Engineer: The target is ubiquitin-conjugating enzyme E2 2, from flowering plants. Its sequence is: MSTPARKRLMRDFKRLQQDPPAGISGAPQDNNIMLWNAVIFGPDDTPWDGGTFKLSLQFSEDYPNKPPTVRFVSRMFHPNIYADGSICLDILQNQWSPIYDVAAILTSIQSLLCDPNPNSPANSEAARMFSESKREYNRRVREVVEQSWTAD

The starting minibinder, 94 residues long, is: RSRIRETAEIFDRILKRVPNNPLEMARVFYLHAARMLERYRGTPFLRRMAAHLRKRLEEAYRAVEAFKAEHPEFEEEMDRLLEAIEEALEAASQ

Computed backbone of the complex, before any changes:
Amino acid sequence: MSTPARKRLMRDFKRLQQDPPAGISGAPQDNNIMLWNAVIFGPDDTPWDGGTFKLSLQFSEDYPNKPPTVRFVSRMFHPNIYADGSICLDILQNQWSPIYDVAAILTSIQSLLCDPNPNSPANSEAARMFSESKREYNRRVREVVEQSWTAD
Amino acid sequence: RSRIRETAEIFDRILKRVPNNPLEMARVFYLHAARMLERYRGTPFLRRMAAHLRKRLEEAYRAVEAFKAEHPEFEEEMDRLLEAIEEALEAASQ
């Protein structure tokens, strides 16, 4: 039986395949349209460049009325990403809208990598380093980029 | 004419007609690896990344082979993709 959430997710997937945003990929896991794997590549000309960052998205039958739970599987070092990989991002929380599809979610997360929100600290060490020592922050980000290459 | 652009056009054309998750991932990883190889050629950064790129390119190669076996009507296109991936594997092996 196909539910409204499952039908919407099939449309989101088709849209991703037909018009993929740069540096982003996402697809359902085999036999489970409600659980997705995604990849975000670090944007060019940023400390994130070269990174291959894996995420998981868990949808509920209330999608698109409720956002998915989104977590980085890859280890991250970022002011707005918690140690468990969960993401402090307004569109995944209080500012969710059913208009946002999977492409919009992943694009917003990619944008967050290069534009941390100082008002939503999830990692106090990363937030402090970002504001006080950009050189050291960028060095830690590059370590995370290299870790992304070996985290299978 | 850019090999990367030509290869991307083949992937895009086929995936629009026959959606396939493993082939989409092959496209994603090939384009990423090819860009890294071009951008960082001759640098220590690329040397540290090379094993990762080879692993992703080998996965891409297997996905294209599997698609070719399932879709013999696209044999010529898949052979061109396999050739592009082999070239990238050679470049990543420097």
């Amino acid at each position: 039986m196909s539910t409204p959430a499952r039908k919407r997710l099939m449309r989101d997937f088709k849209r991703l395949q037909q018009d993929p945003p740069a540096g982003i990929s996402g697809a359902p896991q085999d036999n489970n349209i409600m659980l997705w794997n995604a990849v975000i590549f670090g944007p060019d000309d940023t400390p994130w460049d070269g990174g291959t960052f894996k995420l998981s998205l868990q949808f509920s039958e209330d999608y698109p009325n409720k956002p998915p739970t989104v977590r980085f599987v890859s280890r991250m070092f970022h002011p707005n990403i918690y140690a468990d990989g969960s993401i402090c991002l307004d569109i995944l929380q209080n500012q969710w809208s059913p208009i946002y599809d999977v492409a919009a979610i992943l694009t917003s997360i990619q944008s967050l990598l290069c534009d941390p929100n100082p008002n939503s600290p999830a990692n106090s060490e990363a937030a402090r380093m970002f504001s006080e020592s950009k050189r050291e922050y960028n060095r830690r980000v590059r370590e995370v980029v290299e870790q992304s290459w070996t985290a299978d | 004419r850019s090999r990367i652009r030509e290869t991307a056009e083949i992937f895009d054309r086929i995936l629009k007609r026959v959606p396939n998750n493993p082939l989409e991932m092959a496209r994603v990883f090939y384009l990423h690896a090819a860009r890294m190889l071009e951008r960082y050629r001759g640098t220590p950064f690329l040397r540290r990344m090379a094993a990762h790129l080879r692993k992703r390119l080998e996965e891409a190669y297997r996905a294209v082979e599997a698609f070719k076996a399932e879709h013999p009507e696209f044999e010529e296109e898949m052979d061109r993709l396999l050739e592009a991936i082999e070239e990238a594997l050679e470049a990543a092996s420097q």

What is the site like?

Analyst: It spans the target's helix from Phe13 to Gln18, strands carrying Ser25, Phe41 and Thr52, an acidic loop with Asp44, Asp45 and Asp49, and a helix bearing Glu146 and Trp149. All structures and outcomes here are computed predictions about the interface, not measurements.

Engineer: Each design is made from, and compared with, the best so far, its parent. Any binding benefit from M49V?

Analyst: None. It's a predicted liability. Met49, in binder helix 3, rests against the target's Trp149. Valine may be too short to reach that ring, though the design has no reliable pose to confirm it.

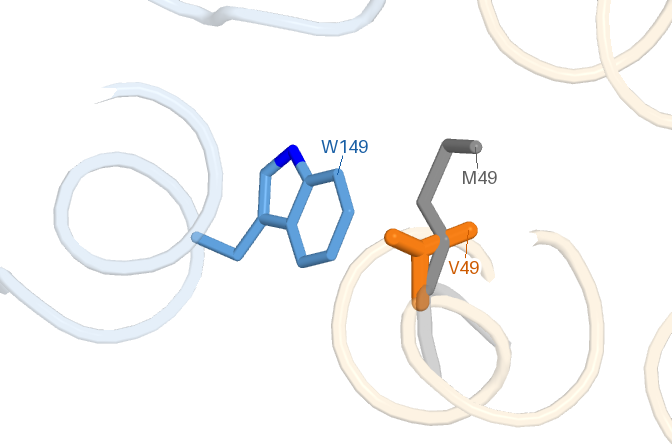
M49V near target Trp149, overlaid on the parent's pose, with the old side chain gray, the new one orange and the target blue. The close-ups each come from a single predicted structure, whose polar contacts are dashed; the description keeps to bonds found in a majority of the models.

Engineer: Is binding better after H32S, or not?

Analyst: Not. It's predicted to be worse. His32, in binder helix 2, lies against the target's Phe41. With serine the placement becomes uncertain, probably because so small a side chain leaves that ring uncovered.

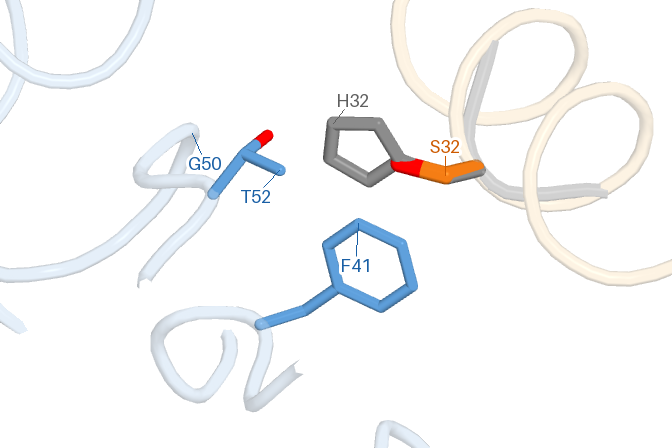
H32S overlaid on the parent's pose, with target Phe41, Gly50 and Thr52.

Engineer: What verdict would you give R48M?

Analyst: Unfavourable; predicted binding goes down. Arg48, in binder helix 3, forms a salt bridge with the target's Glu146. Methionine has no charge to offer, which may be why no dependable pose emerges.

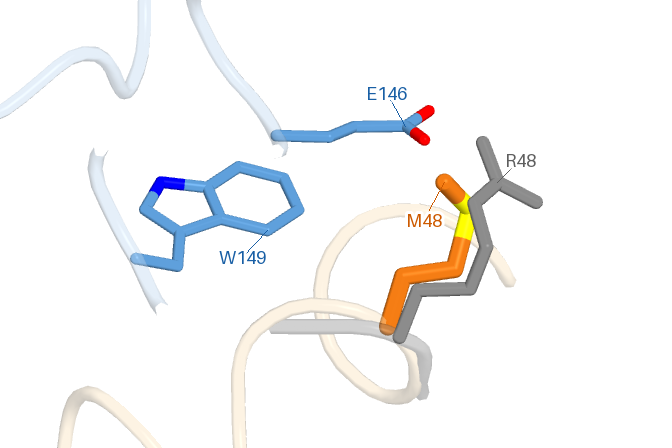
R48M beside target Glu146 and Trp149.

Engineer: Any binding benefit from E24F?

Analyst: Yes, a large predicted benefit. Glu24, in binder helix 2, only grazes the target's Ser25, whereas phenylalanine settles against its Leu16, Gln17 and Ser25. The ring likely buries surface that a carboxylate, which prefers water, cannot. This design becomes the parent.

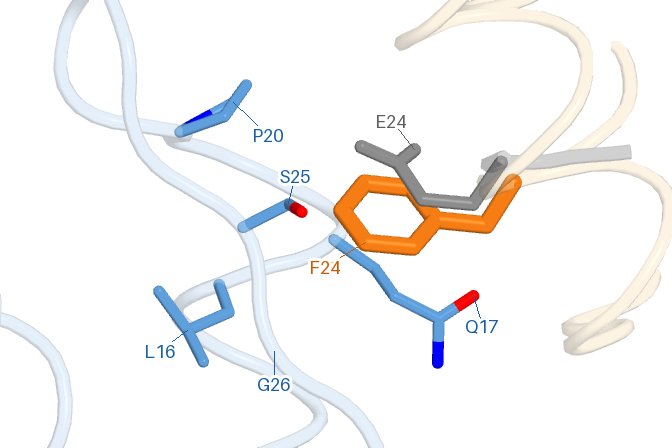
E24F among target Leu16, Gln17, Pro20, Ser25 and Gly26.

Engineer: Is binding better after F45I, H52N and R56D together?

Analyst: No, it's predicted to be far worse, with no trustworthy pose. In binder helix 3, Phe45 and His52 both touch the target's Trp149, and His52 hydrogen-bonds to that residue's backbone and to target Thr52. Losing both rings plausibly outweighs any relief from removing binder Arg56's positive charge near target Lys54.

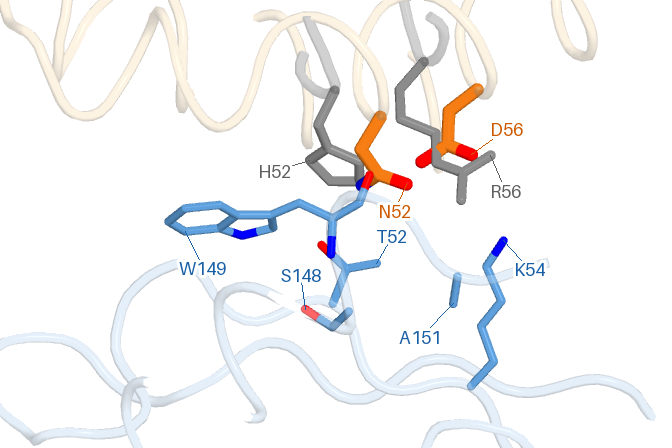
H52N and R56D with target Thr52, Lys54 and Trp149.

Engineer: Your verdict on R27M, R39H and Y40G?

Analyst: Strongly unfavourable; predicted binding falls and the pose is unresolved. In binder helix 2, Arg27 just brushes target Pro20, but Arg39 makes salt bridges to target Asp45 and Asp49, and Tyr40 hydrogen-bonds to that same Asp49. Depriving the acidic loop of its partners is the likely cost.

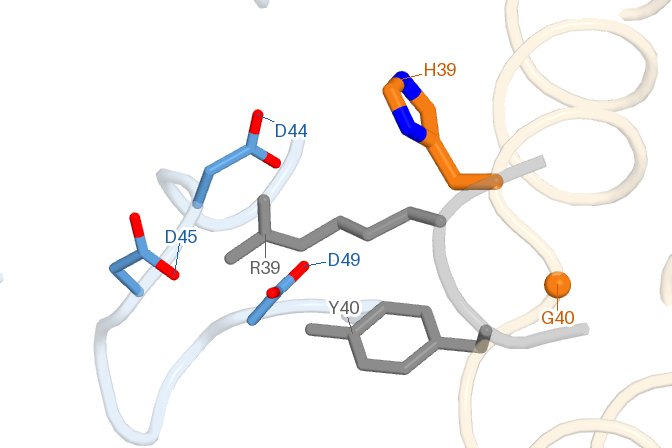
R39H and Y40G facing target Asp44, Asp45 and Asp49.

Engineer: Any benefit from L15F, F29Y and R56P?

Analyst: None. They're a major predicted liability, leaving the binder's placement in doubt. In the parent, Leu15 of helix 1 skims target Gln17, and Phe29 meets target Phe41. Tyrosine could bury a hydroxyl, and proline could distort helix 3, but the three mutations' effects can't be separated.

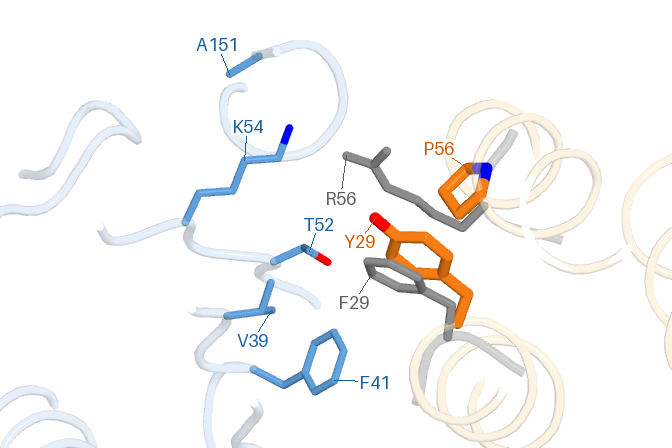
F29Y and R56P overlaid on the parent's pose, with target Val39, Phe41, Thr52 and Lys54.

Engineer: Is binding better after R56I alone, or not?

Analyst: Far better, the prediction says. Binder Arg56 pairs with target Asp152 in the starting design, but in this parent it sits near the target's positive Lys54. Isoleucine makes no lasting contact, so the gain probably reflects lost repulsion. Elsewhere, the binder's Phe24, Met25 and Arg39 gain contacts with target Phe13, Ala27 and Asp44 respectively, while its His52 loses the backbone hydrogen bond. R56I is carried forward.

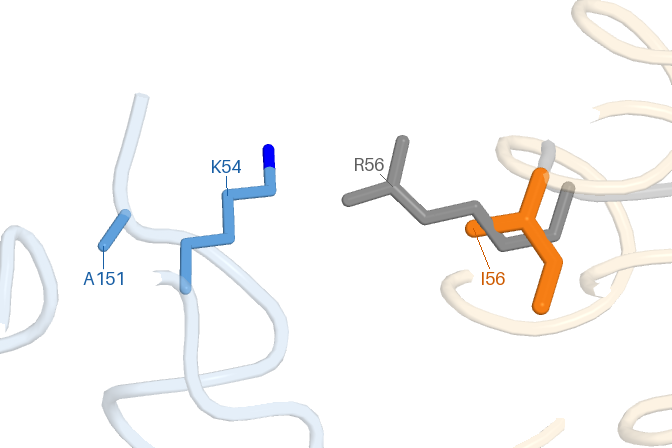
R56I near target Lys54 and Ala151.

Engineer: How would you judge M49A?

Analyst: Very unfavourably; predicted binding drops sharply. Alanine still touches target Trp149 but presumably fills much less space than methionine, consistent with the valine result. Contacts also shift farther away, and binder Arg35 loses its salt bridge to target Asp44.

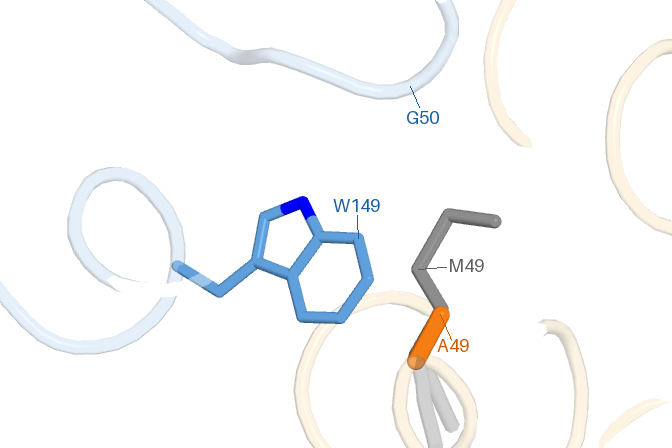
M49A beside target Gly50 and Trp149.

Engineer: Any binding benefit from P19S, V28G and I56L?

Analyst: Yes, a predicted benefit. Ser19, in a binder loop, hydrogen-bonds to target Gln17, where proline has no regular contact, and the neighbouring Asn20 backbone joins in. Binder Gly28 gives up most of valine's contact with target Ser25 and Phe41, while Leu56 lightly meets target Thr52. The new hydrogen bonds may drive the gain, but no mutation is isolated. All three pass into the parent.

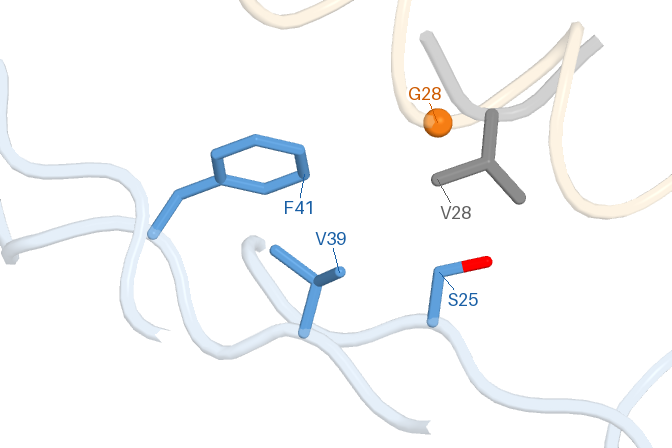
V28G opposite target Ser25, Val39 and Phe41.

Engineer: Is binding better after S19D, F24L and R35A?

Analyst: No, it's modelled as worse. Binder Asp19 keeps the bond to target Gln17 and adds a salt bridge to target Lys14. But leucine loses the ring's contacts with target Leu16, Pro20 and Gly26, and alanine drops the bridge to target Asp44, although binder Arg39 picks one up. The losses seem to dominate.

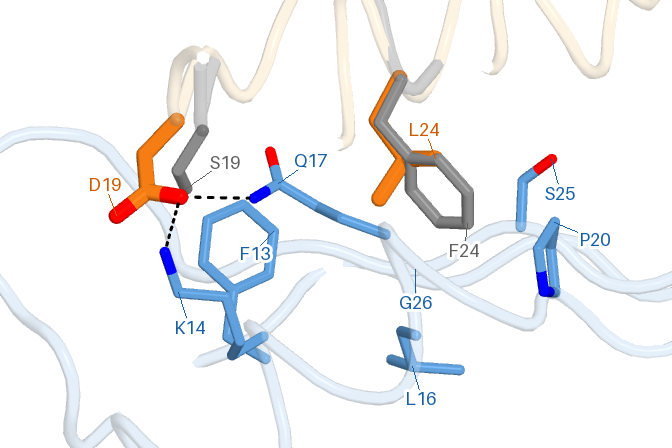
F24L and S19D with target Phe13, Lys14, Leu16, Gln17 and Pro20.

Engineer: What verdict would you give K55M?

Analyst: Neutral; predicted binding is about flat, and the parent stays. Lys55, in binder helix 3, hardly reaches target Trp149, and methionine holds no contact, so little appears to be at stake.

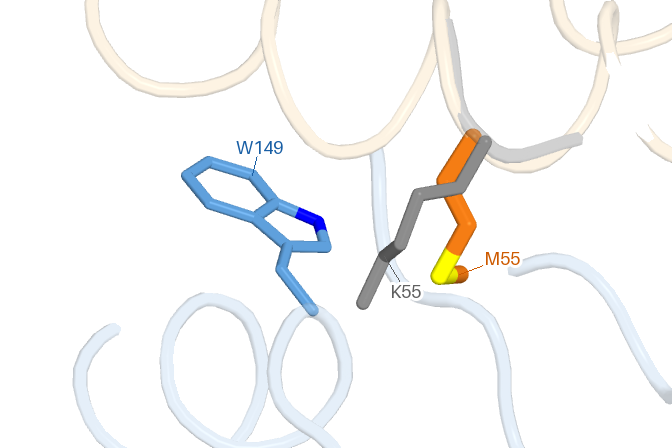
K55M near target Trp149.

Engineer: Any benefit from R35K?

Analyst: No predicted benefit, no harm. Lysine preserves the salt bridge from binder helix 2 to target Asp44, suggesting that either positive side chain serves. The parent keeps arginine.

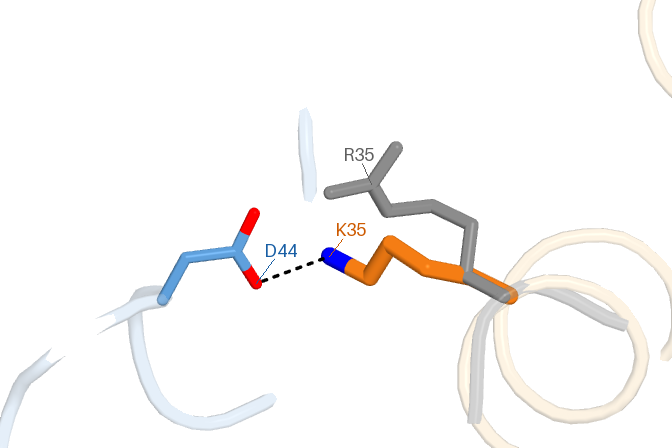
R35K facing target Asp44.

Engineer: Is binding better after K16S, H32M and F45K, or not?

Analyst: Not. It's computed to be worse. In binder helix 1, serine retains little of Lys16's contact with target Gln18. Binder Met32 still meets target Phe41 and Gly50, and Lys45 stays against target Trp149 while hydrogen-bonding to the target's Asp49 backbone. Flexible chains may fit less snugly than rings, but the contacts don't single out a cause.

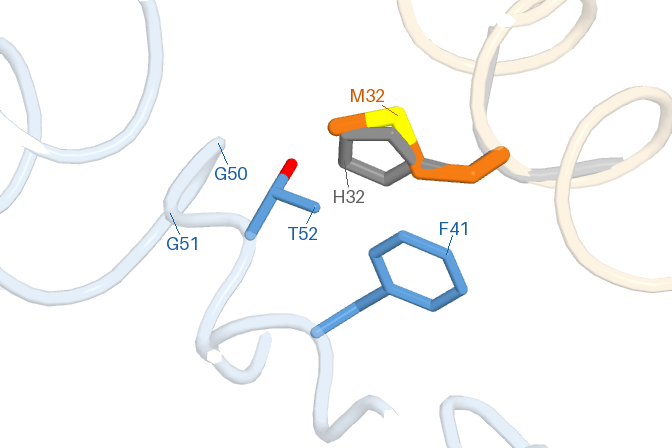
H32M with target Phe41, Gly50, Gly51 and Thr52.

Engineer: Your verdict on K16Q, S19N and M49F?

Analyst: Unfavourable; expected binding goes down. Glutamine lets go of target Gln18, asparagine keeps the bond to target Gln17, and phenylalanine touches target Gly50 as well as Trp149. Its bulk may displace neighbours, since the binder's His32 and Arg48 lose their packing against target Gly50 and Glu146, but the mutations could share the blame.

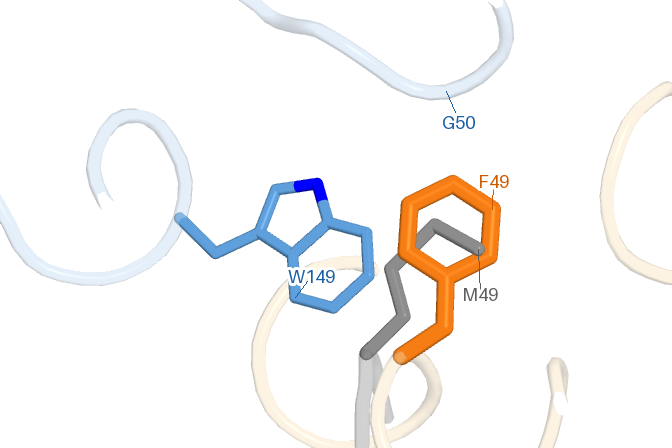
M49F beside target Gly50 and Trp149.

Engineer: Any binding benefit from R48E, H52F and L56F?

Analyst: None. They're a large predicted liability, with no credible pose. Glutamate would face the target's Glu146 with a like charge, and phenylalanine can't make binder His52's side-chain hydrogen bonds. Either could hurt, as could extra bulk at binder position 56.

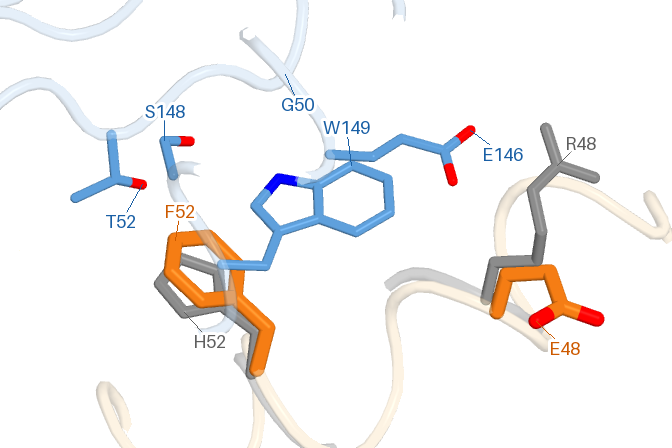
H52F and R48E overlaid on the parent's pose, with target Thr52, Glu146 and Trp149.

Engineer: Is binding better after H32F, or not?

Analyst: Not better; essentially unchanged in the prediction, so histidine stays. Phenylalanine covers the same target residues, Phe41 and Gly50. Set beside the serine result, this suggests that bulk matters more here than polarity.

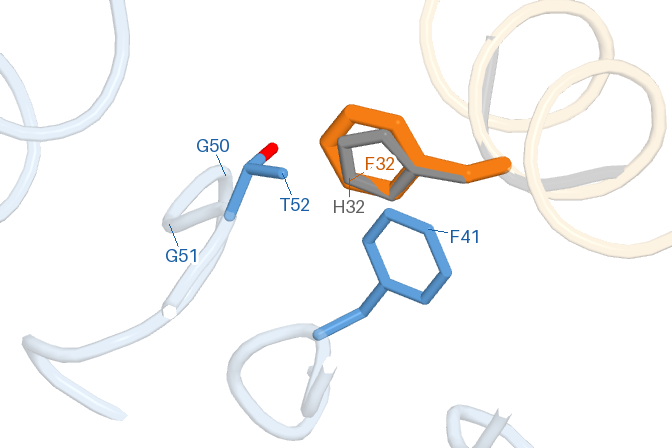
H32F with target Phe41, Gly50, Gly51 and Thr52.

Engineer: Which design ranks highest overall?

Analyst: The one carrying P19S, E24F, V28G and R56L. It has a confidently modelled interface and is predicted to bind far better than the start. Its sequence is: RSRIRETAEIFDRILKRVSNNPLFMARGFYLHAARMLERYRGTPFLRRMAAHLRKLLEEAYRAVEAFKAEHPEFEEEMDRLLEAIEEALEAASQ

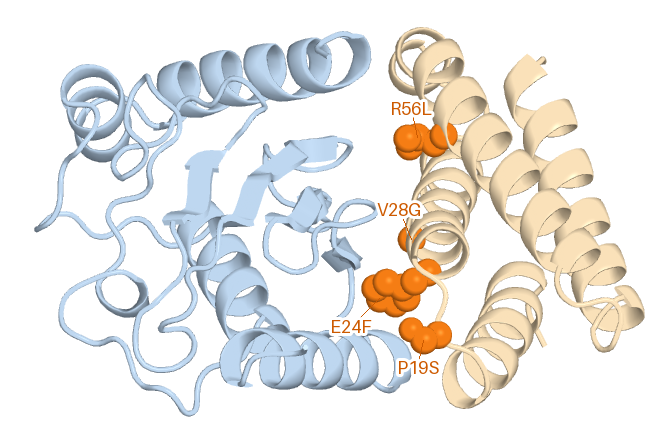
The final complex, with the target pale blue, the binder pale orange and side chains that differ from the start as orange spheres.

Engineer: So what does this target want from a binder?

Analyst: The predictions favour phenylalanine at binder position 24, against the target's Phe13, Leu16, Gln17 and Pro20. The best design also offers that Gln17 hydrogen bonds from loop positions 19 and 20, and covers target Phe41 with Phe29 and a ring at 32, where histidine or phenylalanine serves. The acidic loop is met by positive side chains at binder positions 35 and 39, plus Tyr40.

Around target Trp149, the favoured binder residues are Phe45, Met49 and a hydrogen-bonding His52, with Arg48 pairing with target Glu146. Binder position 56 does best with isoleucine or leucine. Support for positions 19, 29, 39, 40, 45 and 52 rests on contacts and combined mutations, so it is less certain.

The predictions argue against shrinking binder residues 32 or 49, removing the positive charge at 48, leaving glutamate at 24, or placing arginine at 56 beside the target's Lys54.